Q: What surface does this minibinder cover on its target, an Lrp/AsnC family transcriptional regulator from Pedomonas?

Target: MADDLDNYDWKLLRALQKDSRLSHVQLSDQVNLSPSQCARRLQRLEALGVIRGYTMVVDQKRVGLGLTALVHVTLERQAAATVEPTRRAILAMPEVVECLMVTGDNDYQLKVVVRDLEAFSAFINQKLMSLPGLQTMRSNIVLDQLKPYEGLPLG

Starting binder: DEEVEEMRKLAKNLAKNAAKRFGLDDVKIISENGNSIIIEASNDKMKVIIIVELEKDKKGKKFFRFIFIKVRKSKQ

The two are predicted to dock like this:
């Protein structure tokens, strides 16, 4: 898959990661391809699944989502029947913007975004405590996002 | 101190809701000082330990940590 990408493909990926609103004309100027060549290459990259989609980045504070927490969840060791229901429940929570299964038995690392501490307390009480097989939950409030996600190291 | 009182309110609310959810009829404060509160809610079969800690960084900024632990009691 990655071995099929040439220098122009990489240049397109790097340019779009910096500004996904670039037109084919603007890309053609940066990459030294025609706009039609850029269009065809982007269609191929999308069809291959190299480009999964396009989105915009929202400033959390400006939209009133003022609290981010990192939450580590463990499940009871012998709760195998609860693993799938717990995963489905976590994935259905809009407050959970990222969920990683990390090494170890039944450990999940969640990134939770809510308006404030009252909303976080409600989220714990109403959603996290109800997870099947929950053994422990530990949260840390994020004080500052010193380096936000700025894209992959595409060279 | 307003942050210490908020810590207590958060911990008591979490313990109240845990007791309701899990049918725990014995709720008590195990430990309390200016930087932490530990509440245990229990019945014959299990207990829940709730810990809320107030921490300060080097600049004096205050923040909370929340810990929830569910422990099943051994059969006798």
């Amino acid at each position: 898959m990655a071995d099929d990408l040439d220098n122009y493909d990489w240049k397109l990926l790097r340019a779009l990661q910096k500004d996904s609103r670039l037109s084919h004309v603007q890309l053609s100027d940066q990459v030294n391809l025609s706009p039609s060549q850029c269009a065809r290459r982007l269609q191929r990259l999308e069809a291959l699944g190299v480009i999964r989609g396009y989105t915009m980045v929202v400033d959390q504070k400006r939209v009133g989502l003022g609290l981010t927490a990192l939450v580590h969840v463990t499940l009871e060791r012998q709760a195998a029947a609860t693993v799938e229901p717990t995963r489905r429940a976590i994935l259905a929570m809009p407050e959970v913007v990222e969920c990683l299964m990390v090494t170890g038995d039944n450990d999940y690392q969640l990134k939770v975004v809510v308006r404030d501490l009252e909303a976080f307390s409600a989220f714990i009480n109403q959603k996290l405590m109800s997870l099947p097989g929950l053994q422990t939950m530990r949260s840390n409030i994020v004080l500052d996002q010193l380096k936000p996600y700025e894209g992959l190291p595409l060279g | 101190d307003e942050e210490v009182e908020e810590m207590r309110k958060l911990a008591k609310n979490l313990a109240k809701n845990a007791a309701k959810r899990f049918g725990l009829d014995d709720v008590k404060i195990i430990s309390e000082n200016g930087n932490s509160i530990i509440i245990e809610a229990s019945n014959d079969k299990m207990k829940v330990i709730i810990i809320v800690e107030l921490e300060k960084d080097k600049k004096g900024k205050k923040f909370f940590r929340f810990i929830f632990i569910k422990v099943r009691k051994s059969k006798q």

A: It covers a strand and a neighboring, largely hydrophobic helical patch. The binder's fourth strand pairs with that strand, while its first helix lies against the patch. All structures and outcomes here are computed, without experimental confirmation. Among the residues we discuss, E76 and those numbered above 100 are the target's; the rest are the binder's.

Q: N33 has no steady contact, while F68 rests against target M129, L134 and M137. Does the N33T+F68L mutant bind less well than the starting design?

A: No, just as well in the prediction, so the start remains the current lead. L68 loses L134 but keeps the other contacts, suggesting that a smaller hydrophobic side chain suffices.

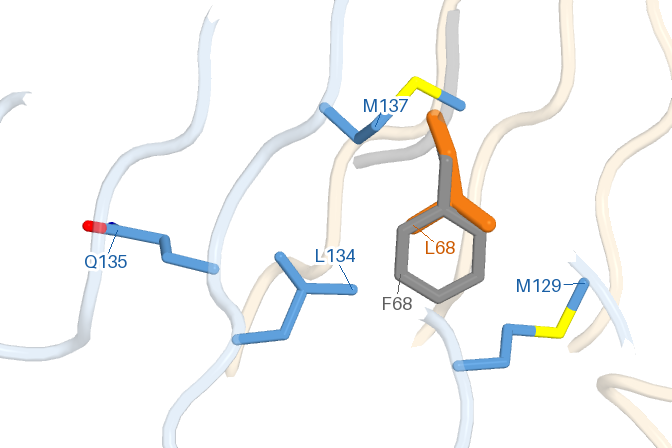
F68L beside target M129, L134 and M137, with the old side chain gray, the new orange and the target blue. These views use one predicted model apiece and draw its polar contacts as dashes; the text follows the consensus of the predictions, so the two can differ.

Q: F22 grazes M129, V48 has no steady contact, and K70 forms a salt bridge with E76 and pairs backbones with Q135. Up, down or flat: binding after F22Y+V48I+K70P?

A: Far down, by prediction, with no reliable binding pose. Proline lacks an amide hydrogen and may break the strand pairing, though its effect isn't isolated.

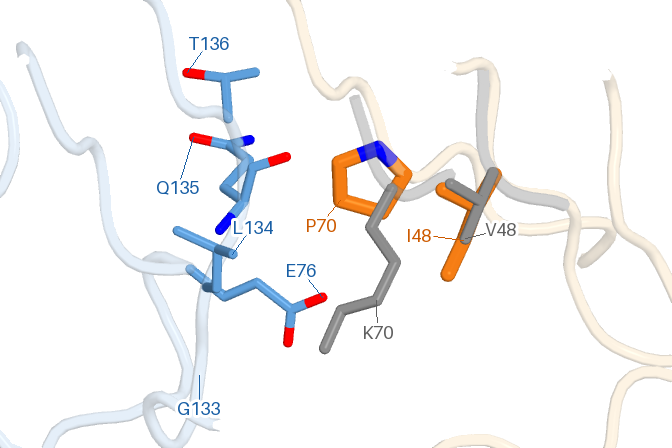
K70P and V48I, with target E76, L134 and Q135.

Q: L14 touches I124 and M129, F68 sits against M129 and M137, and K70 pairs with E76. Does L14M+F68K+K70E enhance affinity?

A: No, predicted affinity is greatly diminished, and the binder's placement is uncertain. Lysine among hydrophobic residues and glutamate facing E76 are both plausible causes.

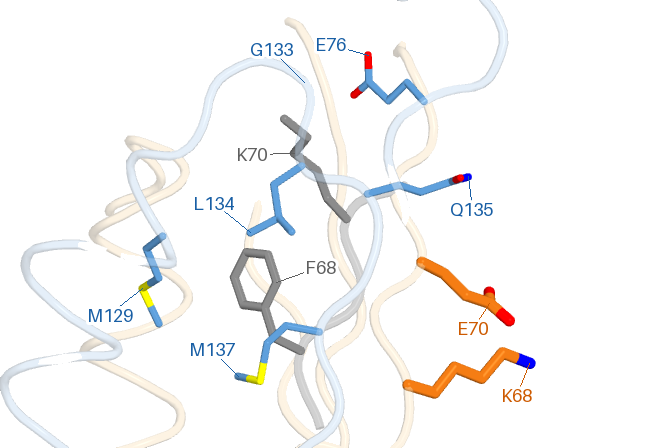
F68K and K70E laid onto the earlier pose, near target E76, M129 and M137.

Q: A18 and F68 both contact M129, and R72 forms a salt bridge with E76. Weaker or stronger with A18I+F68I+R72H?

A: Neither, as modelled. Both isoleucines meet M129, F22 joins them, and H72 hydrogen-bonds to E76. That may offset losses elsewhere, including K70's salt bridge.

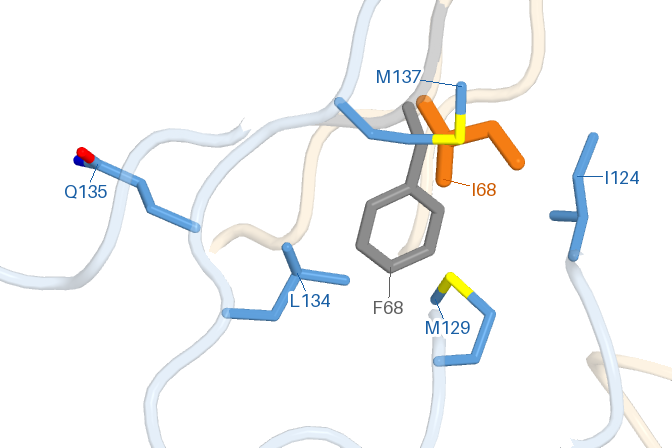
F68I among target I124, M129, L134 and M137.

Q: On the binder's helix, L10 leans on L117, while E6 and N13 brush L117 and N125 respectively. Would binding be better or worse after E6K+L10V+N13E?

A: Neither; it is expected to be similar. V10 only skims S121, K6 has no steady partner, and E13 still brushes N125. Valine may preserve enough hydrophobic character.

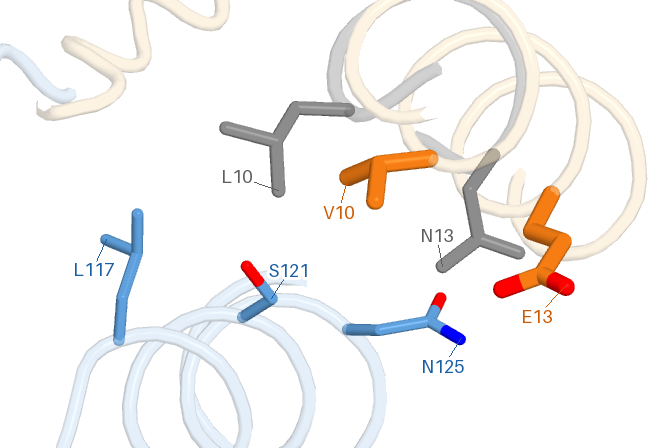
L10V and N13E near target L117, S121 and N125.

Q: Suppose I introduce L10N alone, replacing that leucine against L117. What happens to binding?

A: Predicted binding decreases sharply, leaving no dependable pose. A polar amide probably suits this hydrophobic spot poorly.

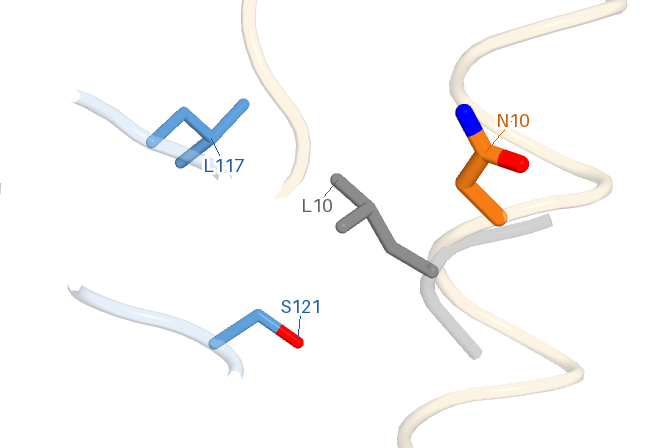
L10N laid onto the earlier pose, beside target L117 and S121.

Q: F22 grazes M129, R65 hydrogen-bonds to N140, and F68 contacts M129, L134 and M137. Does F22Y+R65Q+F68L bind less well than the current lead?

A: No, it is predicted to bind better and becomes the current lead. Y22 presses against M129 and hydrogen-bonds to its backbone, Q65 only skims the target strand, and L68 retains M129 and M137. The new hydroxyl may help, but no mutant isolates it.

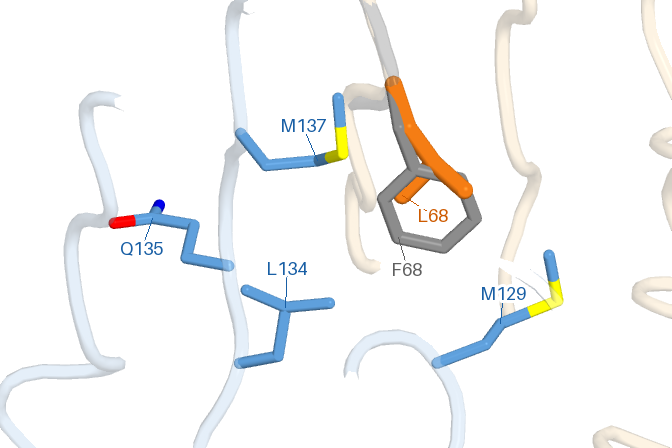
F68L with target M129, L134, Q135 and M137.

Q: N17 hydrogen-bonds to N125, and A18 touches M129. Does N17F+A18P send binding up, down or nowhere?

A: Far down in the prediction. F17 reaches N125, M129 and S130, and P18 keeps M129, but Y22 loses its hydrogen bond. Proline plausibly distorts the helix, though phenylalanine could contribute.

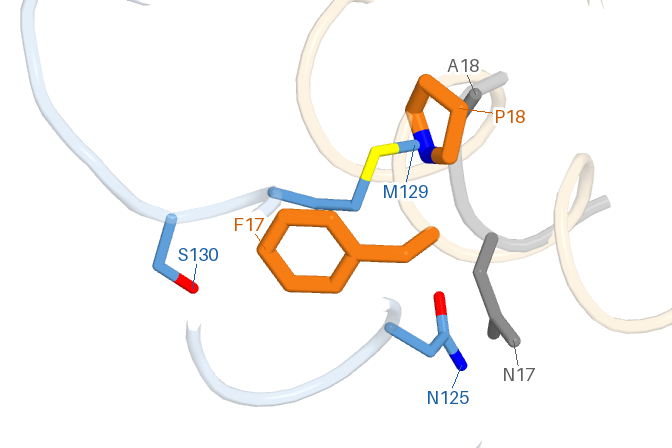
N17F and A18P near target N125, M129 and S130.

Q: L14 now rests only against I124. Does L14M enhance affinity?

A: Yes, computed affinity is enhanced, and the swap is carried forward. M14 touches both I124 and M129, so its longer, flexible chain seems to fit the patch better, even though N17's hydrogen bond to N125 disappears.

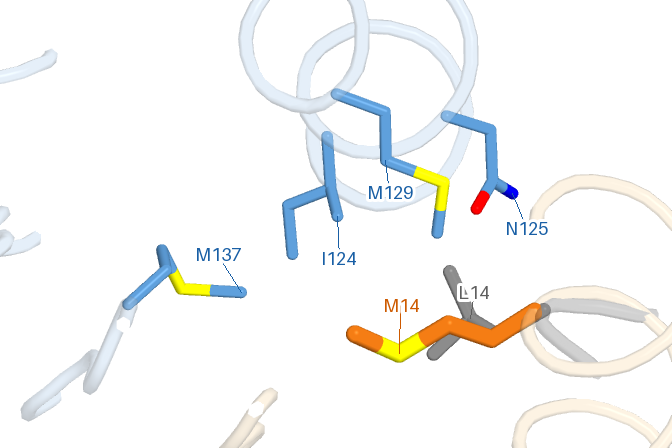
L14M among target I124, N125, M129 and M137.

Q: N13 lies just within reach of S121 and N125. Weaker or stronger with N13Q?

A: Weaker, as predicted. Q13 brushes the same residues, so the contacts don't explain the drop.

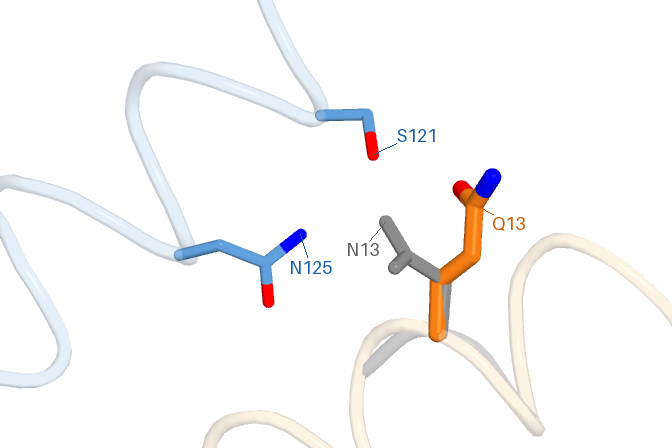
N13Q beside target S121 and N125.

Q: L10 now skims L117 and S121, I69 contacts T136, and K70 pairs with E76. Would binding be better or worse after L10R+I69Y+K70R?

A: Much worse, the prediction suggests, with no trustworthy pose. Charge at position 10 is a suspect, given L10N, but the swaps can't be separated.

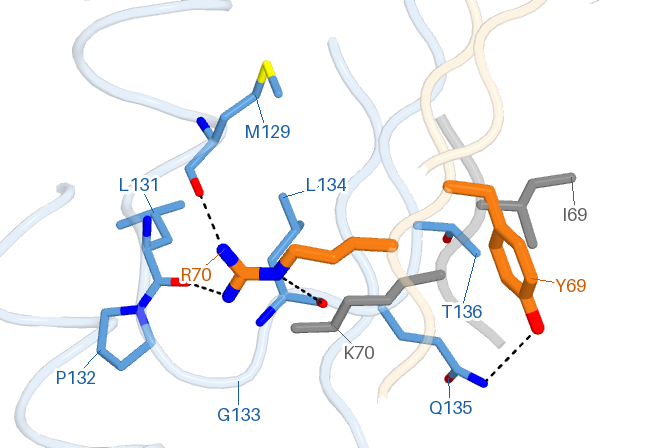
K70R and I69Y near target L134, Q135 and T136.

Q: A18 touches M129, Y22 bonds to its backbone, and R72 pairs with E76. If I introduce A18V+Y22K+R72H, what happens?

A: Modelled binding decreases greatly, and the binder shifts. V18 and K22 keep those contacts, but H72 loses E76, M14 leaves M129, and F66 leaves L117. These losses may outweigh new contacts along the target strand.

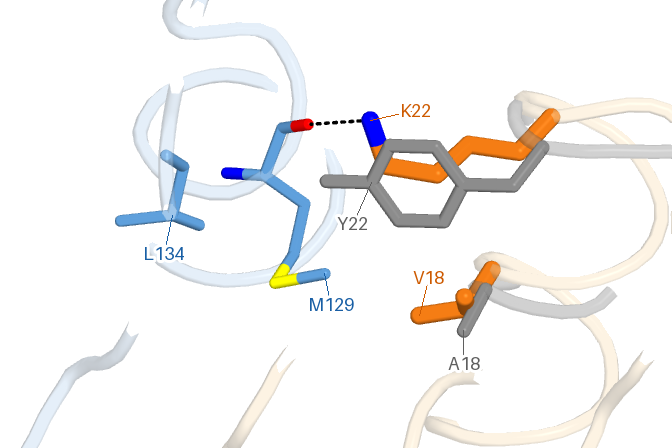
Y22K and A18V beside target M129 and L134.

Q: E6 grazes L117, and F64 lies against it. Does E6N+F64W bind less well than the current lead?

A: Yes, far less well by prediction. N6 has no steady contact and W64 still meets L117, but M14 and A18 lose M129, and F63 loses I141. The larger ring may push the surfaces out of alignment, although E6N could also matter.

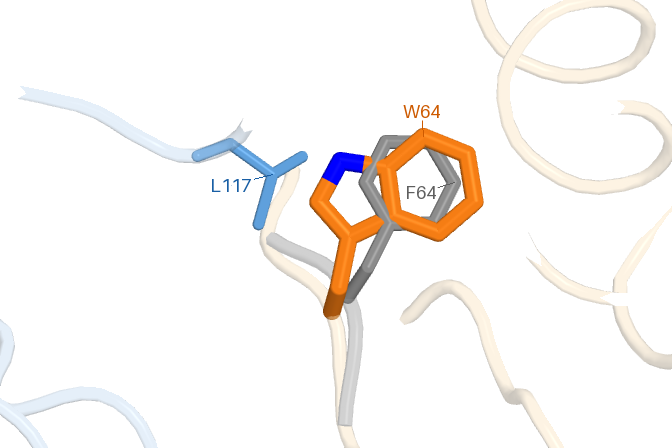
F64W next to target L117.

Q: L10 skims L117 and S121, F66 nestles among L117, F120 and I124, and I69 touches T136. Up, down or flat after L10M+F66M+I69L?

A: Steeply down, as computed. M10 meets S121 and L69 keeps T136. M66 preserves backbone pairing with S139 but trades the helical patch for M137, making the missing ring a likely, unproven cause.

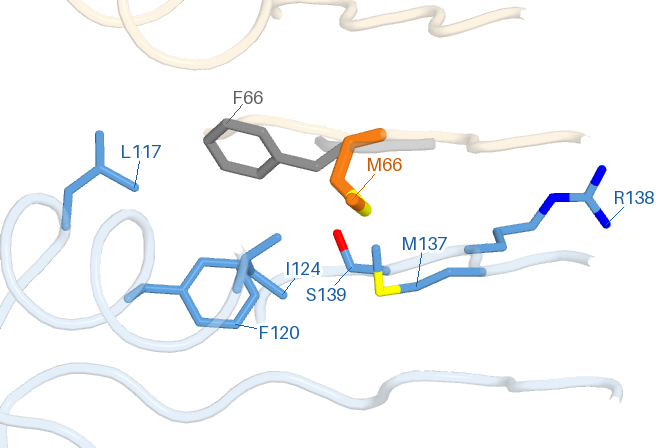
F66M with target L117, F120, I124 and M137.

Q: N17 contacts N125 and M129, while K70 engages E76, L134 and Q135. Does N17A+K70R show enhanced affinity?

A: Yes, predicted affinity rises, making this the current lead. A17 keeps N125, R70 repeats lysine's contacts, and Y22's hydrogen bond is lost, so contacts offer little explanation. Alanine's preference for helices or arginine's broader charged group might help.

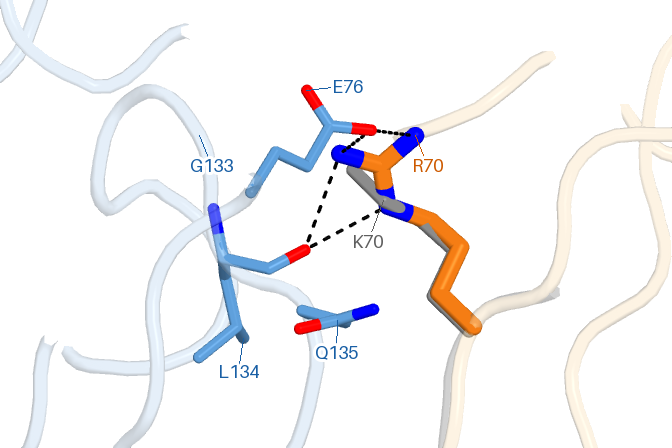
K70R near target E76, L134 and Q135.

Q: F63, on the binder's pairing strand, covers I141 and L143. Weaker or stronger with F63V?

A: Weaker in the prediction. V63 keeps L143 but misses I141, and Q65 loses a hydrogen bond to N140's backbone. Despite contacts gained elsewhere, valine is probably too small here.

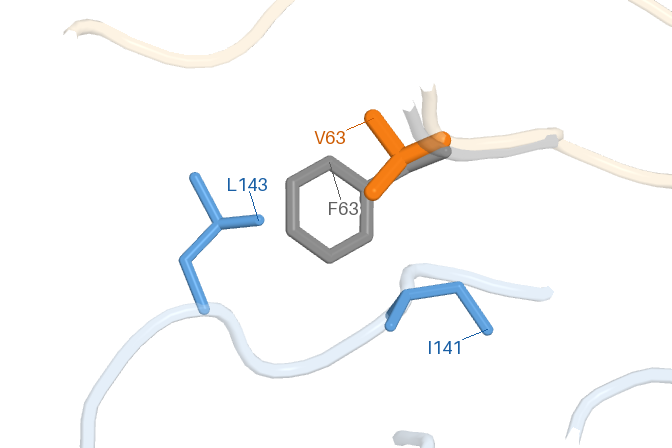
F63V beside target I141 and L143.

Q: Which design is best overall?

A: The one carrying L14M+N17A+F22Y+R65Q+F68L+K70R, predicted to bind far better than the start, with a confidently modelled interface.

Its sequence: DEEVEEMRKLAKNMAKAAAKRYGLDDVKIISENGNSIIIEASNDKMKVIIIVELEKDKKGKKFFQFILIRVRKSKQ

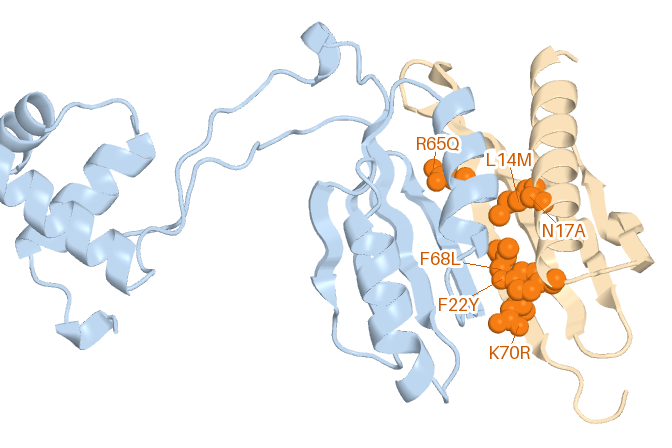
The whole final complex, with the target pale blue, the binder pale orange and side chains that differ from the start as orange spheres.

Q: What does this target want from a binder?

A: The predictions favor a strand that pairs with the backbone of target Q135, M137 and S139. Along it, they favor phenylalanine at binder position 63 for I141 and L143, at 64 for L117, and at 66 for L117, F120 and I124. Position 68 accepts phenylalanine, leucine or isoleucine against M129 and M137, while positive side chains at 70 and 72 complement E76.

On the binder's helix, they favor a hydrophobic residue at 10, asparagine over glutamine at 13, and methionine at 14 against I124. In the best design, A17 meets N125, and A18 and R21 meet M129.

They disfavor a polar residue at 10 and a small one at 63. Judging only from combined swaps, they also argue against proline in the helix or pairing strand, tryptophan at 64, losing the ring at 66, charge at 68, and an acidic side chain facing E76.